Researcher: The target is L-ectoine synthase from Streptosporangiaceae: MIFRDIADILHTERDVHHEYYRSTRLLLAEDGAGVGLTDTTLNPGTKAAYGYPDRTEIAYCLSGAATAVDLETGEEHAVGPGVLWVAPPGSRFTLAVTEPTRLICVFDPPIEGTGDRRTGPVRR

The starting binder is a nanobody, numbered sequentially along its chain: QVQLQESGGGLEQAGDSLRLSCAASGLKLSIYDMGWFRQAPGKEREFVAYISAFDGSTYYTNSVKGRFTISRDNAKNTVYLQMNSLKPEDTAVYYCARAEGWFPTIVEADFAYWGQGTQVTVSS

Structure prediction before any mutation:
């Protein structure tokens, strides 16, 4: 059983933030939960492209406002509280953020992203 | 299973050239953004060079612009760092890593599958 309080991972390597967003990595591949999970806040006034070549991202908006544009089709979608989207592997989209936008993001397979352990022994 | 292996490091003199290679097993590099990082003794690891999988765009830290070139050969599943006009300040262990996704900014925490590194030493 895994128990993790977000307060315990703030200001650690699992708490990544920069110009475009803050992403707190609650579940990574090393945790063994079968999925990745982040609590991510997109910064207002930003517009940028996102995507993953090899995994599904499920994003669920808890608060905020943004516009998503699917770069393959050009379709626009409003993002606000209660909106969910699924980005399959290889999809690329833009997010134009008008209010601080908080997402729970789930990744299948899980993201790897905080260590420098790729050529070492498997963790078991 | 997935491994990145850097090679090509060595002892050089200022002004020399050197090419590093990053070969992958267990994953296909062509769909991922890729980066080179370096760590000098007593310093934090720093970004060096980045190549986009989408359009081949490249980005460099300021101290290497015009001297270093990142490239990839998808048929050989390999990424290269051509280092020209080497300086003693380029002395470091050089690491290759795969980006977790296609992101608007370059942050070390968004990279995975770090290799073991290859030592580059530049004498004055």
């Amino acid at each position: 059983m895994i128990f993790r309080d977000i307060a315990d991972i703030l200001h650690t390597e699992r708490d990544v933030h920069h110009e475009y967003y803050r992403s707190t990595r609650l579940l990574l591949a090393e945790d063994g939960a079968g999925v990745g999970l982040t609590d991510t806040t997109l910064n207002p006034g930003t517009k940028a492209a996102y995507g993953y070549p090899d995994r599904t991202e499920i994003a669920y908006c808890l608060s905020g406002a943004a516009t998503a544009v699917d770069l393959e089709t050009g379709e626009e979608h409003a993002v606000g509280p209660g909106v969910l989207w699924v980005a399959p592997p290889g999809s690329r989209f833009t997010l134009a953020v008008t209010e601080p936008t908080r997402l729970i993001c789930v990744f299948d397979p899980p993201i790897e992203g905080t260590g420098d352990r790729r050529t070492g022994p498997v963790r078991r | 299973q997935v491994q990145l292996q850097e090679s090509g490091g060595g002892l050089e003199q200022a002004g020399d050239s050197l090419r590093l290679s990053c070969a992958a097993s267990g994953l296909k590099l062509s769909i991922y953004d890729m980066g080179w990082f370096r760590q000098a003794p007593g310093k934090e690891r720093e970004f060096v060079a980045y190549i986009s999988a989408f359009d081949g765009s490249t980005y460099y830290t300021n101290s290497v612009k015009g001297r270093f070139t990142i490239s990839r050969d998808n048929a050989k599943n390999t990424v290269y760092l051509q280092m020209n006009s080497l300086k003693p300040e380029d002395t470091a262990v050089y690491y290759c890593a795969r980006a977790e996704g296609w992101f608007p900014t370059i942050v070390e925490a968004d990279f995975a599958y770090w290799g073991q590194g290859t030592q580059v030493t530049v004498s004055s």

Where does it sit?

Modeller: Its CDR3 lies along the target's V16 to R25 and A48 to R55, reaching E112, while CDR1 meets target P53 and D54. The structures and effects here all come from prediction, with no binding measured.

Researcher: The first round pairs R98F and G101Q in CDR3. What happens?

Modeller: The pair is predicted to impair binding severely. R98 forms a salt bridge with target D54, though near the like-charged R55, and G101 grazes target G51 to P53. The variant has no reliable pose. Lost charge pairing or added bulk could be responsible.

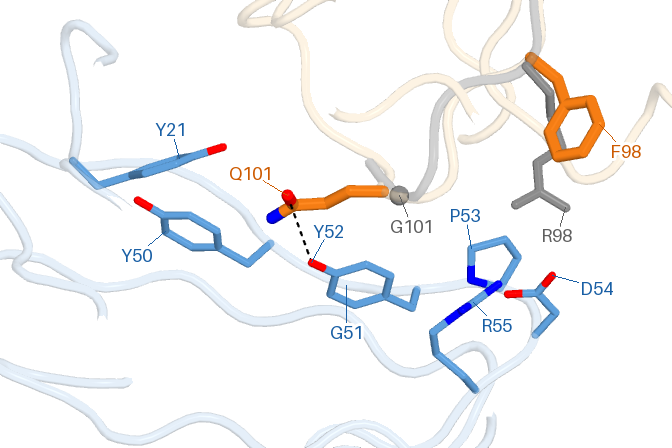
R98F and G101Q near target G51 to R55, with old side chains gray, new ones orange and target residues blue. Dashes in these pictures mark polar contacts in a single prediction; some don't hold up in repeat predictions, and the text doesn't count them.

Researcher: What about I106S, also in CDR3?

Modeller: It is predicted to be helpful, and becomes the incumbent. Neither isoleucine nor serine keeps steady contact with the target. The pose shifts: binder F103 gains target Y21 and Y50, while binder P104 leaves Y20, A48 and Y50. The contacts don't explain why this is better.

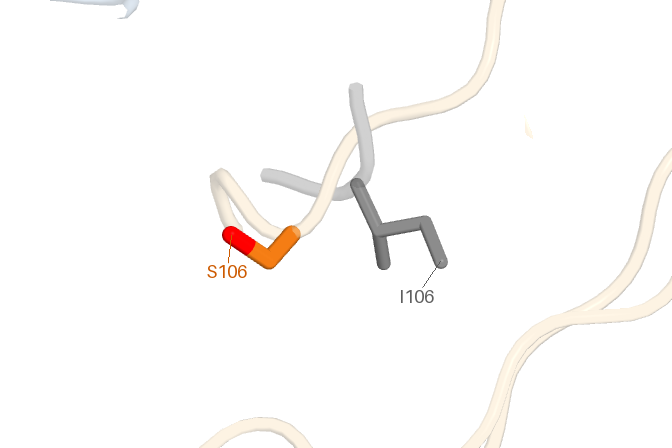
I106S, with no target residue close enough to draw.

Researcher: And shortening a CDR3 acid, with E108D?

Modeller: That is predicted to be very harmful. The glutamate only brushes target R118. In a shifted pose, the aspartate packs against target H18 and E19 and hydrogen-bonds to the backbone of E19 and Y20. It also brings its negative charge close to E19, which may outweigh those gains.

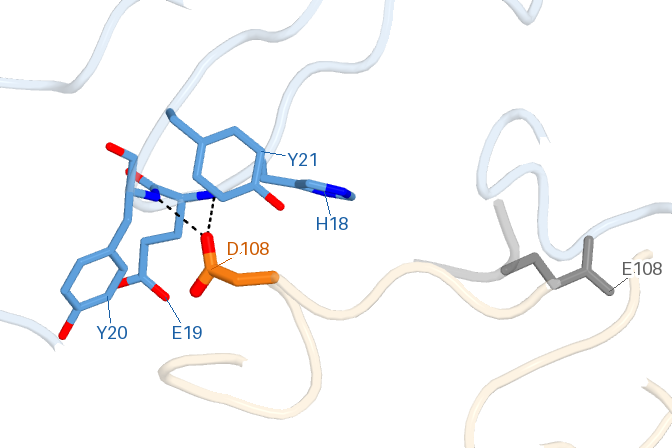
E108D beside target H18 to Y21, with the old binder laid onto the new pose.

Researcher: How do G101L and D110Y fare together?

Modeller: They are predicted to impair binding greatly, leaving no dependable pose. Binder D110 hydrogen-bonds to target Y21 and pairs with R25, and tyrosine cannot replace that salt bridge. Leucine may also crowd the loop at 101, so the blame cannot be divided.

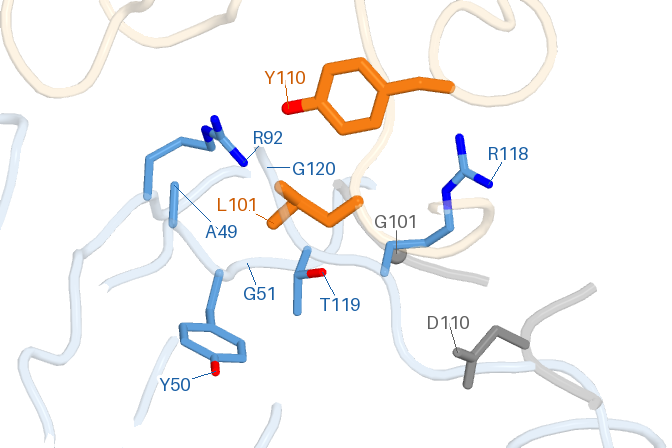
G101L and D110Y, with target A49 to G51, R92 and R118 to G120.

Researcher: The next round combines F54Y in CDR2 with E100Y in CDR3.

Modeller: This combination is predicted to improve binding, and both substitutions carry forward. Binder residue 54 packs against target R92 with either ring. E100 has a salt bridge to target R55 and hydrogen bonds to the backbone of E112 and G113; the tyrosine instead lies against target Y52, R55, F107 and I111. Binder R98 gains a salt bridge to target E112, while binder A109 loses its backbone hydrogen bond to R25. Aromatic packing may suit this largely hydrophobic patch, but neither substitution is isolated.

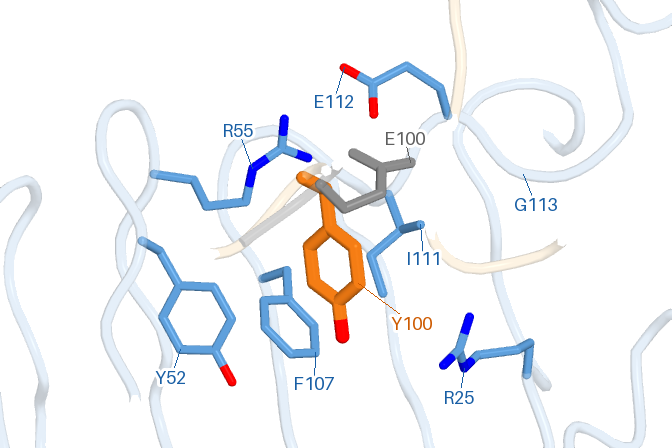
E100Y among target Y52, R55, F107, I111 and E112.

Researcher: What do I31V and Y32R do in CDR1?

Modeller: Together they are predicted to be very harmful, and no trustworthy pose emerges. I31 only skims target P53, whereas Y32 packs against P53 and D54 and hydrogen-bonds to D54. Losing the ring seems the likelier cause, even though arginine could in principle pair with that aspartate.

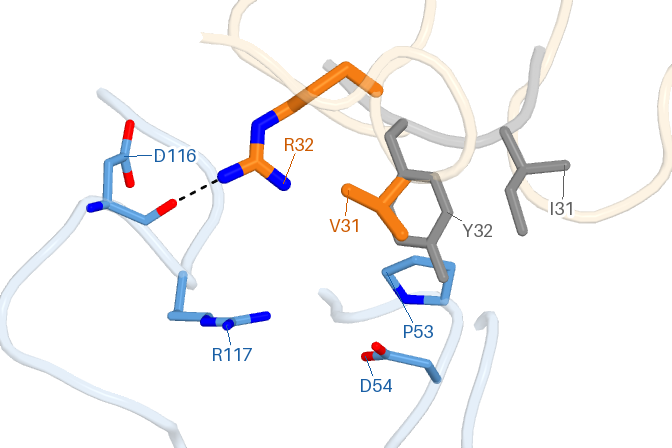
I31V and Y32R, with target P53, D54, D116 and R117.

Researcher: And G101P with F103L?

Modeller: These are predicted to impair binding sharply, with the placement left uncertain. Binder F103 nestles among target Y21, Y50 and Y52, where leucine would offer no aromatic face. Proline also restricts the backbone far more than glycine, so either could upset the loop.

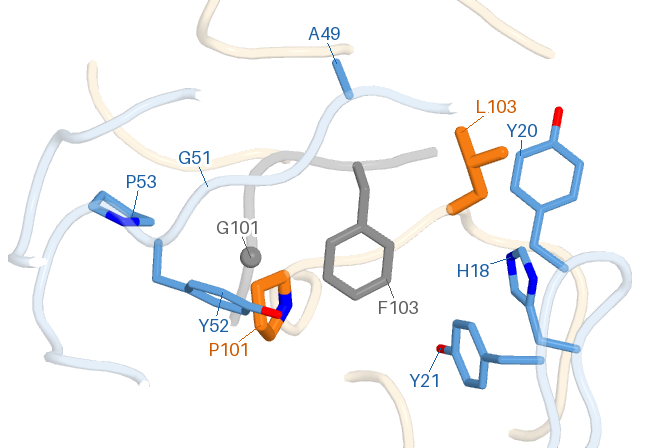
G101P and F103L near target Y21 and G51 to P53, with the variant laid onto the earlier pose.

Researcher: Further along CDR3, what about A109S and F111W?

Modeller: That pair is predicted to be highly harmful. Binder A109 rests on target V16, and binder F111 hardly reaches target G113. The variant finds no convincing pose. Serine adds polarity at a hydrophobic contact and tryptophan adds bulk, but these light contacts don't settle the cause.

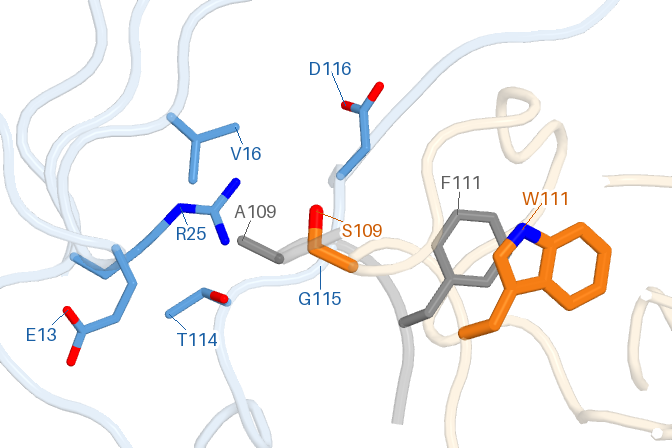
A109S and F111W, with target V16, R25 and T114 to D116.

Researcher: Suppose the substitutions are W102N and V107T.

Modeller: Binding is predicted to be badly impaired, with no reliable pose. Binder W102 packs against target G51, P53, G90 and R92, and its backbone hydrogen-bonds to that of G51. Binder V107 covers target V16 and H18. Both replacements are more polar, and asparagine is much smaller, so lost packing is a plausible reason.

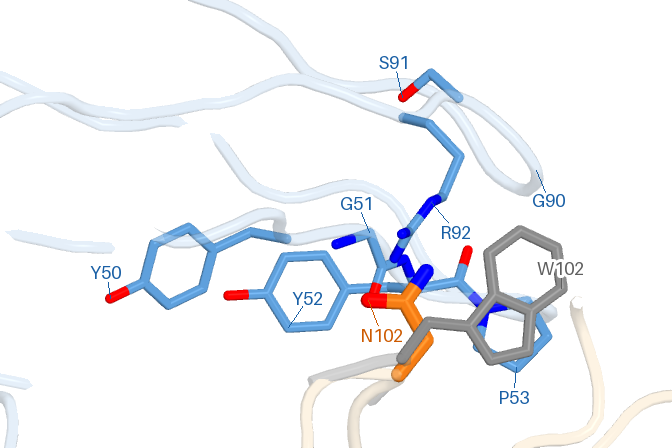
W102N near target Y50 to P53 and G90 to R92, with the variant laid onto the earlier pose.

Researcher: How about G101T with A109V?

Modeller: This round is predicted to be very harmful, again without a dependable pose. Both add branched side chains, one beside target G51 to P53 and one against target V16. Every replacement of G101 so far accompanies a large loss, suggesting a need for glycine's size or flexibility, though each comes with another substitution.

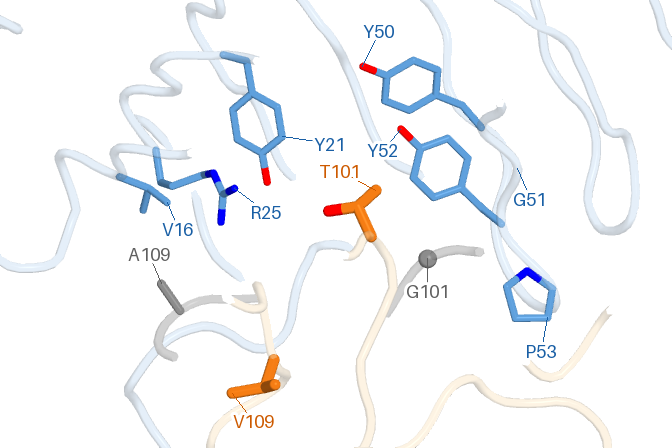
G101T and A109V near target V16 and G51 to P53, with the variant laid onto the earlier pose.

Researcher: What does F103G do alone?

Modeller: It is predicted to impair binding greatly. The packing on target Y21, Y50 and Y52 goes, and glycine merely grazes A49 and Y50. As the pose shifts, binder W102 gains target Y52 and binder P104 regains Y20 and A48. However, binder Y32 loses target D54, and binder R98 loses its salt bridge to E112. In this background, the gains apparently fall short of the losses.

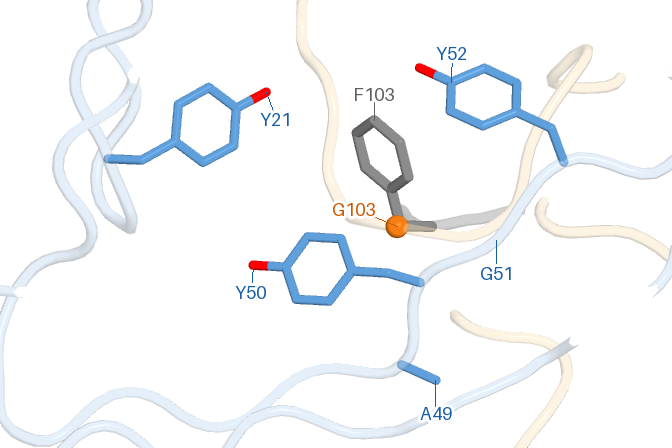
F103G beside target Y21 and A49 to Y52.

Researcher: And I31T, back in CDR1?

Modeller: It is predicted to be harmless, with no clear benefit, so the incumbent stays. Threonine packs against target P53, which isoleucine only skims, and binder framework R45 picks up target R117. This peripheral position seems to tolerate a small polar group.

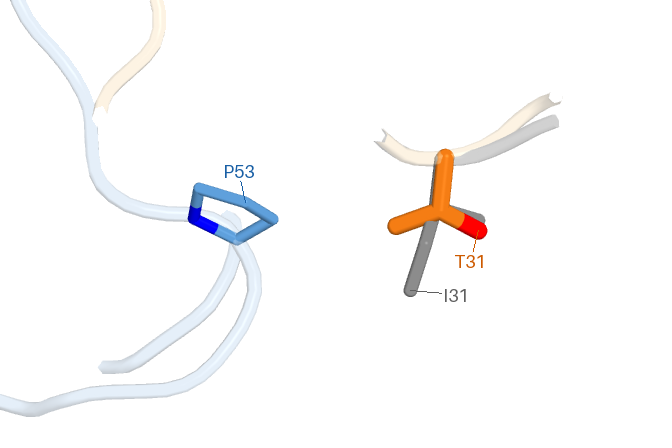
I31T beside target P53.

Researcher: What follows from Y32D and W102F?

Modeller: They are predicted to be severely harmful, and the pose becomes uncertain. Aspartate would replace Y32's packing and hydrogen bond with a negative charge beside target D54. Phenylalanine keeps an aromatic ring at 102, but a smaller one to span target G51, P53, G90 and R92. Either could account for the loss.

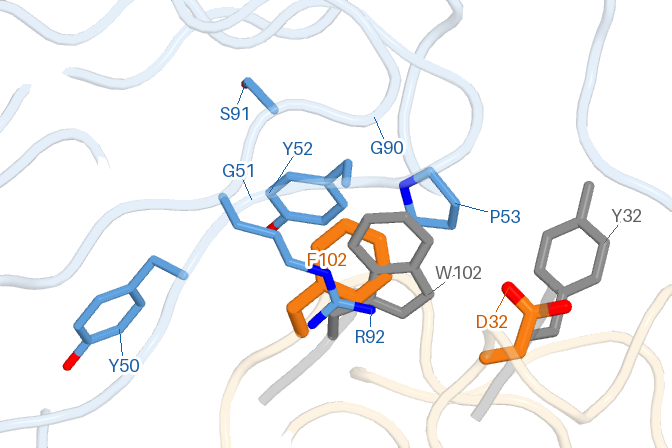
Y32D and W102F, with target Y50 to P53 and G90 to R92.

Researcher: Now take Y100R together with F103G.

Modeller: The pair is predicted to improve binding, and becomes the incumbent. Arginine trades the tyrosine's packing on target Y52, R55, F107 and I111 for a salt bridge with E112. G103 gives up the ring contacts but makes a backbone-to-backbone hydrogen bond with target A49. In the shifted pose, binder Y54 moves from target R92 to A49, L71 and T94, and binder Y32 loses target D54.

Since F103G alone is predicted to be harmful, arginine makes the difference in that background, perhaps by anchoring a pose in which glycine can approach the target strand. Y100R is not seen alone.

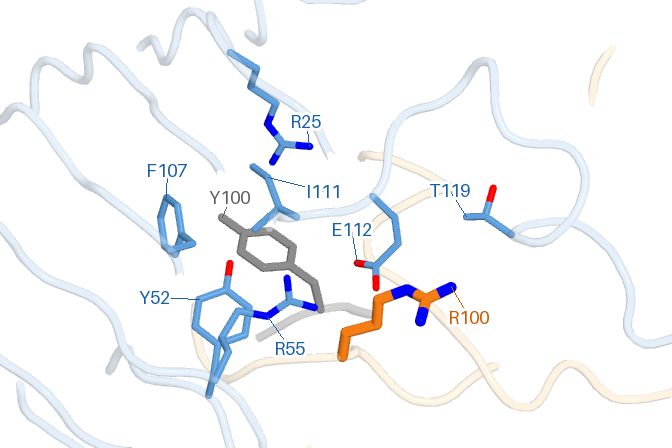
Y100R among target Y52, R55, F107, I111 and E112.

Researcher: What about I31T with G103I?

Modeller: These are predicted to impair binding heavily. Binder residue 31 only brushes target R92, before and after. Isoleucine at 103 packs against target Y50 and Y52, but the backbone bond to A49 goes. The pose shifts, parting binder Y59 from target Y20 and binder W102 from Y50. G103I is the likelier cause, given the earlier tolerance of I31T, although that was in a different pose.

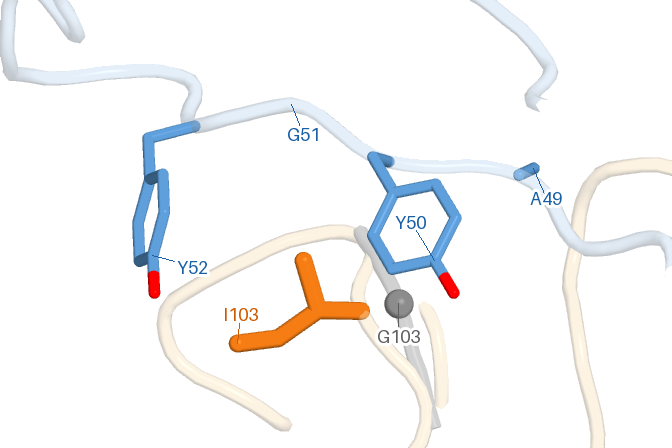
G103I beside target A49 to Y52.

Researcher: Which design is best overall?

Modeller: The one carrying F54Y, E100R, F103G and I106S relative to the start. It is predicted to bind far better, with a confidently modelled interface: QVQLQESGGGLEQAGDSLRLSCAASGLKLSIYDMGWFRQAPGKEREFVAYISAYDGSTYYTNSVKGRFTISRDNAKNTVYLQMNSLKPEDTAVYYCARARGWGPTSVEADFAYWGQGTQVTVSS

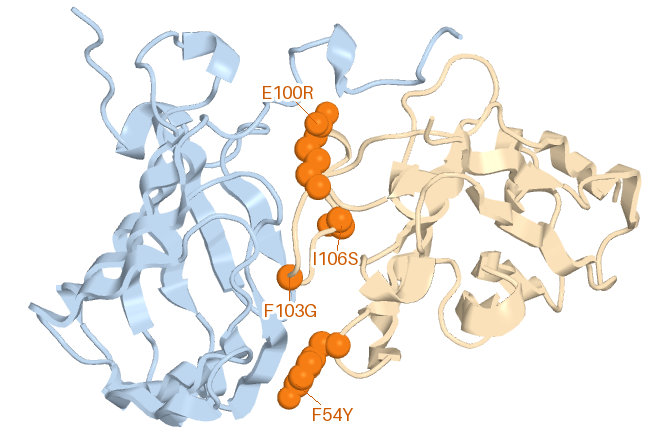
The final complex, with the target pale blue, the binder pale orange and side chains that differ from the start as orange spheres.

Researcher: So what does this target want from a binder?

Modeller: The predictions favor a CDR3 that lies close along the target's A48 to P53. A large aromatic at binder 102 covers target Y50 to P53, G90 and R92, and backbone hydrogen bonds join binder 102 and 103 to target G51 and A49. Glycine at 103 is favored when paired with arginine at 100; with tyrosine at 100, phenylalanine does better.

Complementary charges flank this core, with binder R100 facing target E112 and binder D110 facing R25. Binder P104 and V107 supply compact hydrophobic packing on the target's V16 to Y20 stretch. Binder tyrosines at 32, 54 and 59 meet target P53, L71 and Y20, respectively, and serine is preferred over isoleucine at 106.

The predictions disfavor aspartate at binder 108, which lands near target E19. With less certainty, because the substitutions come in pairs, they also argue against replacing binder G101, shrinking W102, putting a charge at 32, or adding bulk at 103 once its backbone meets the target.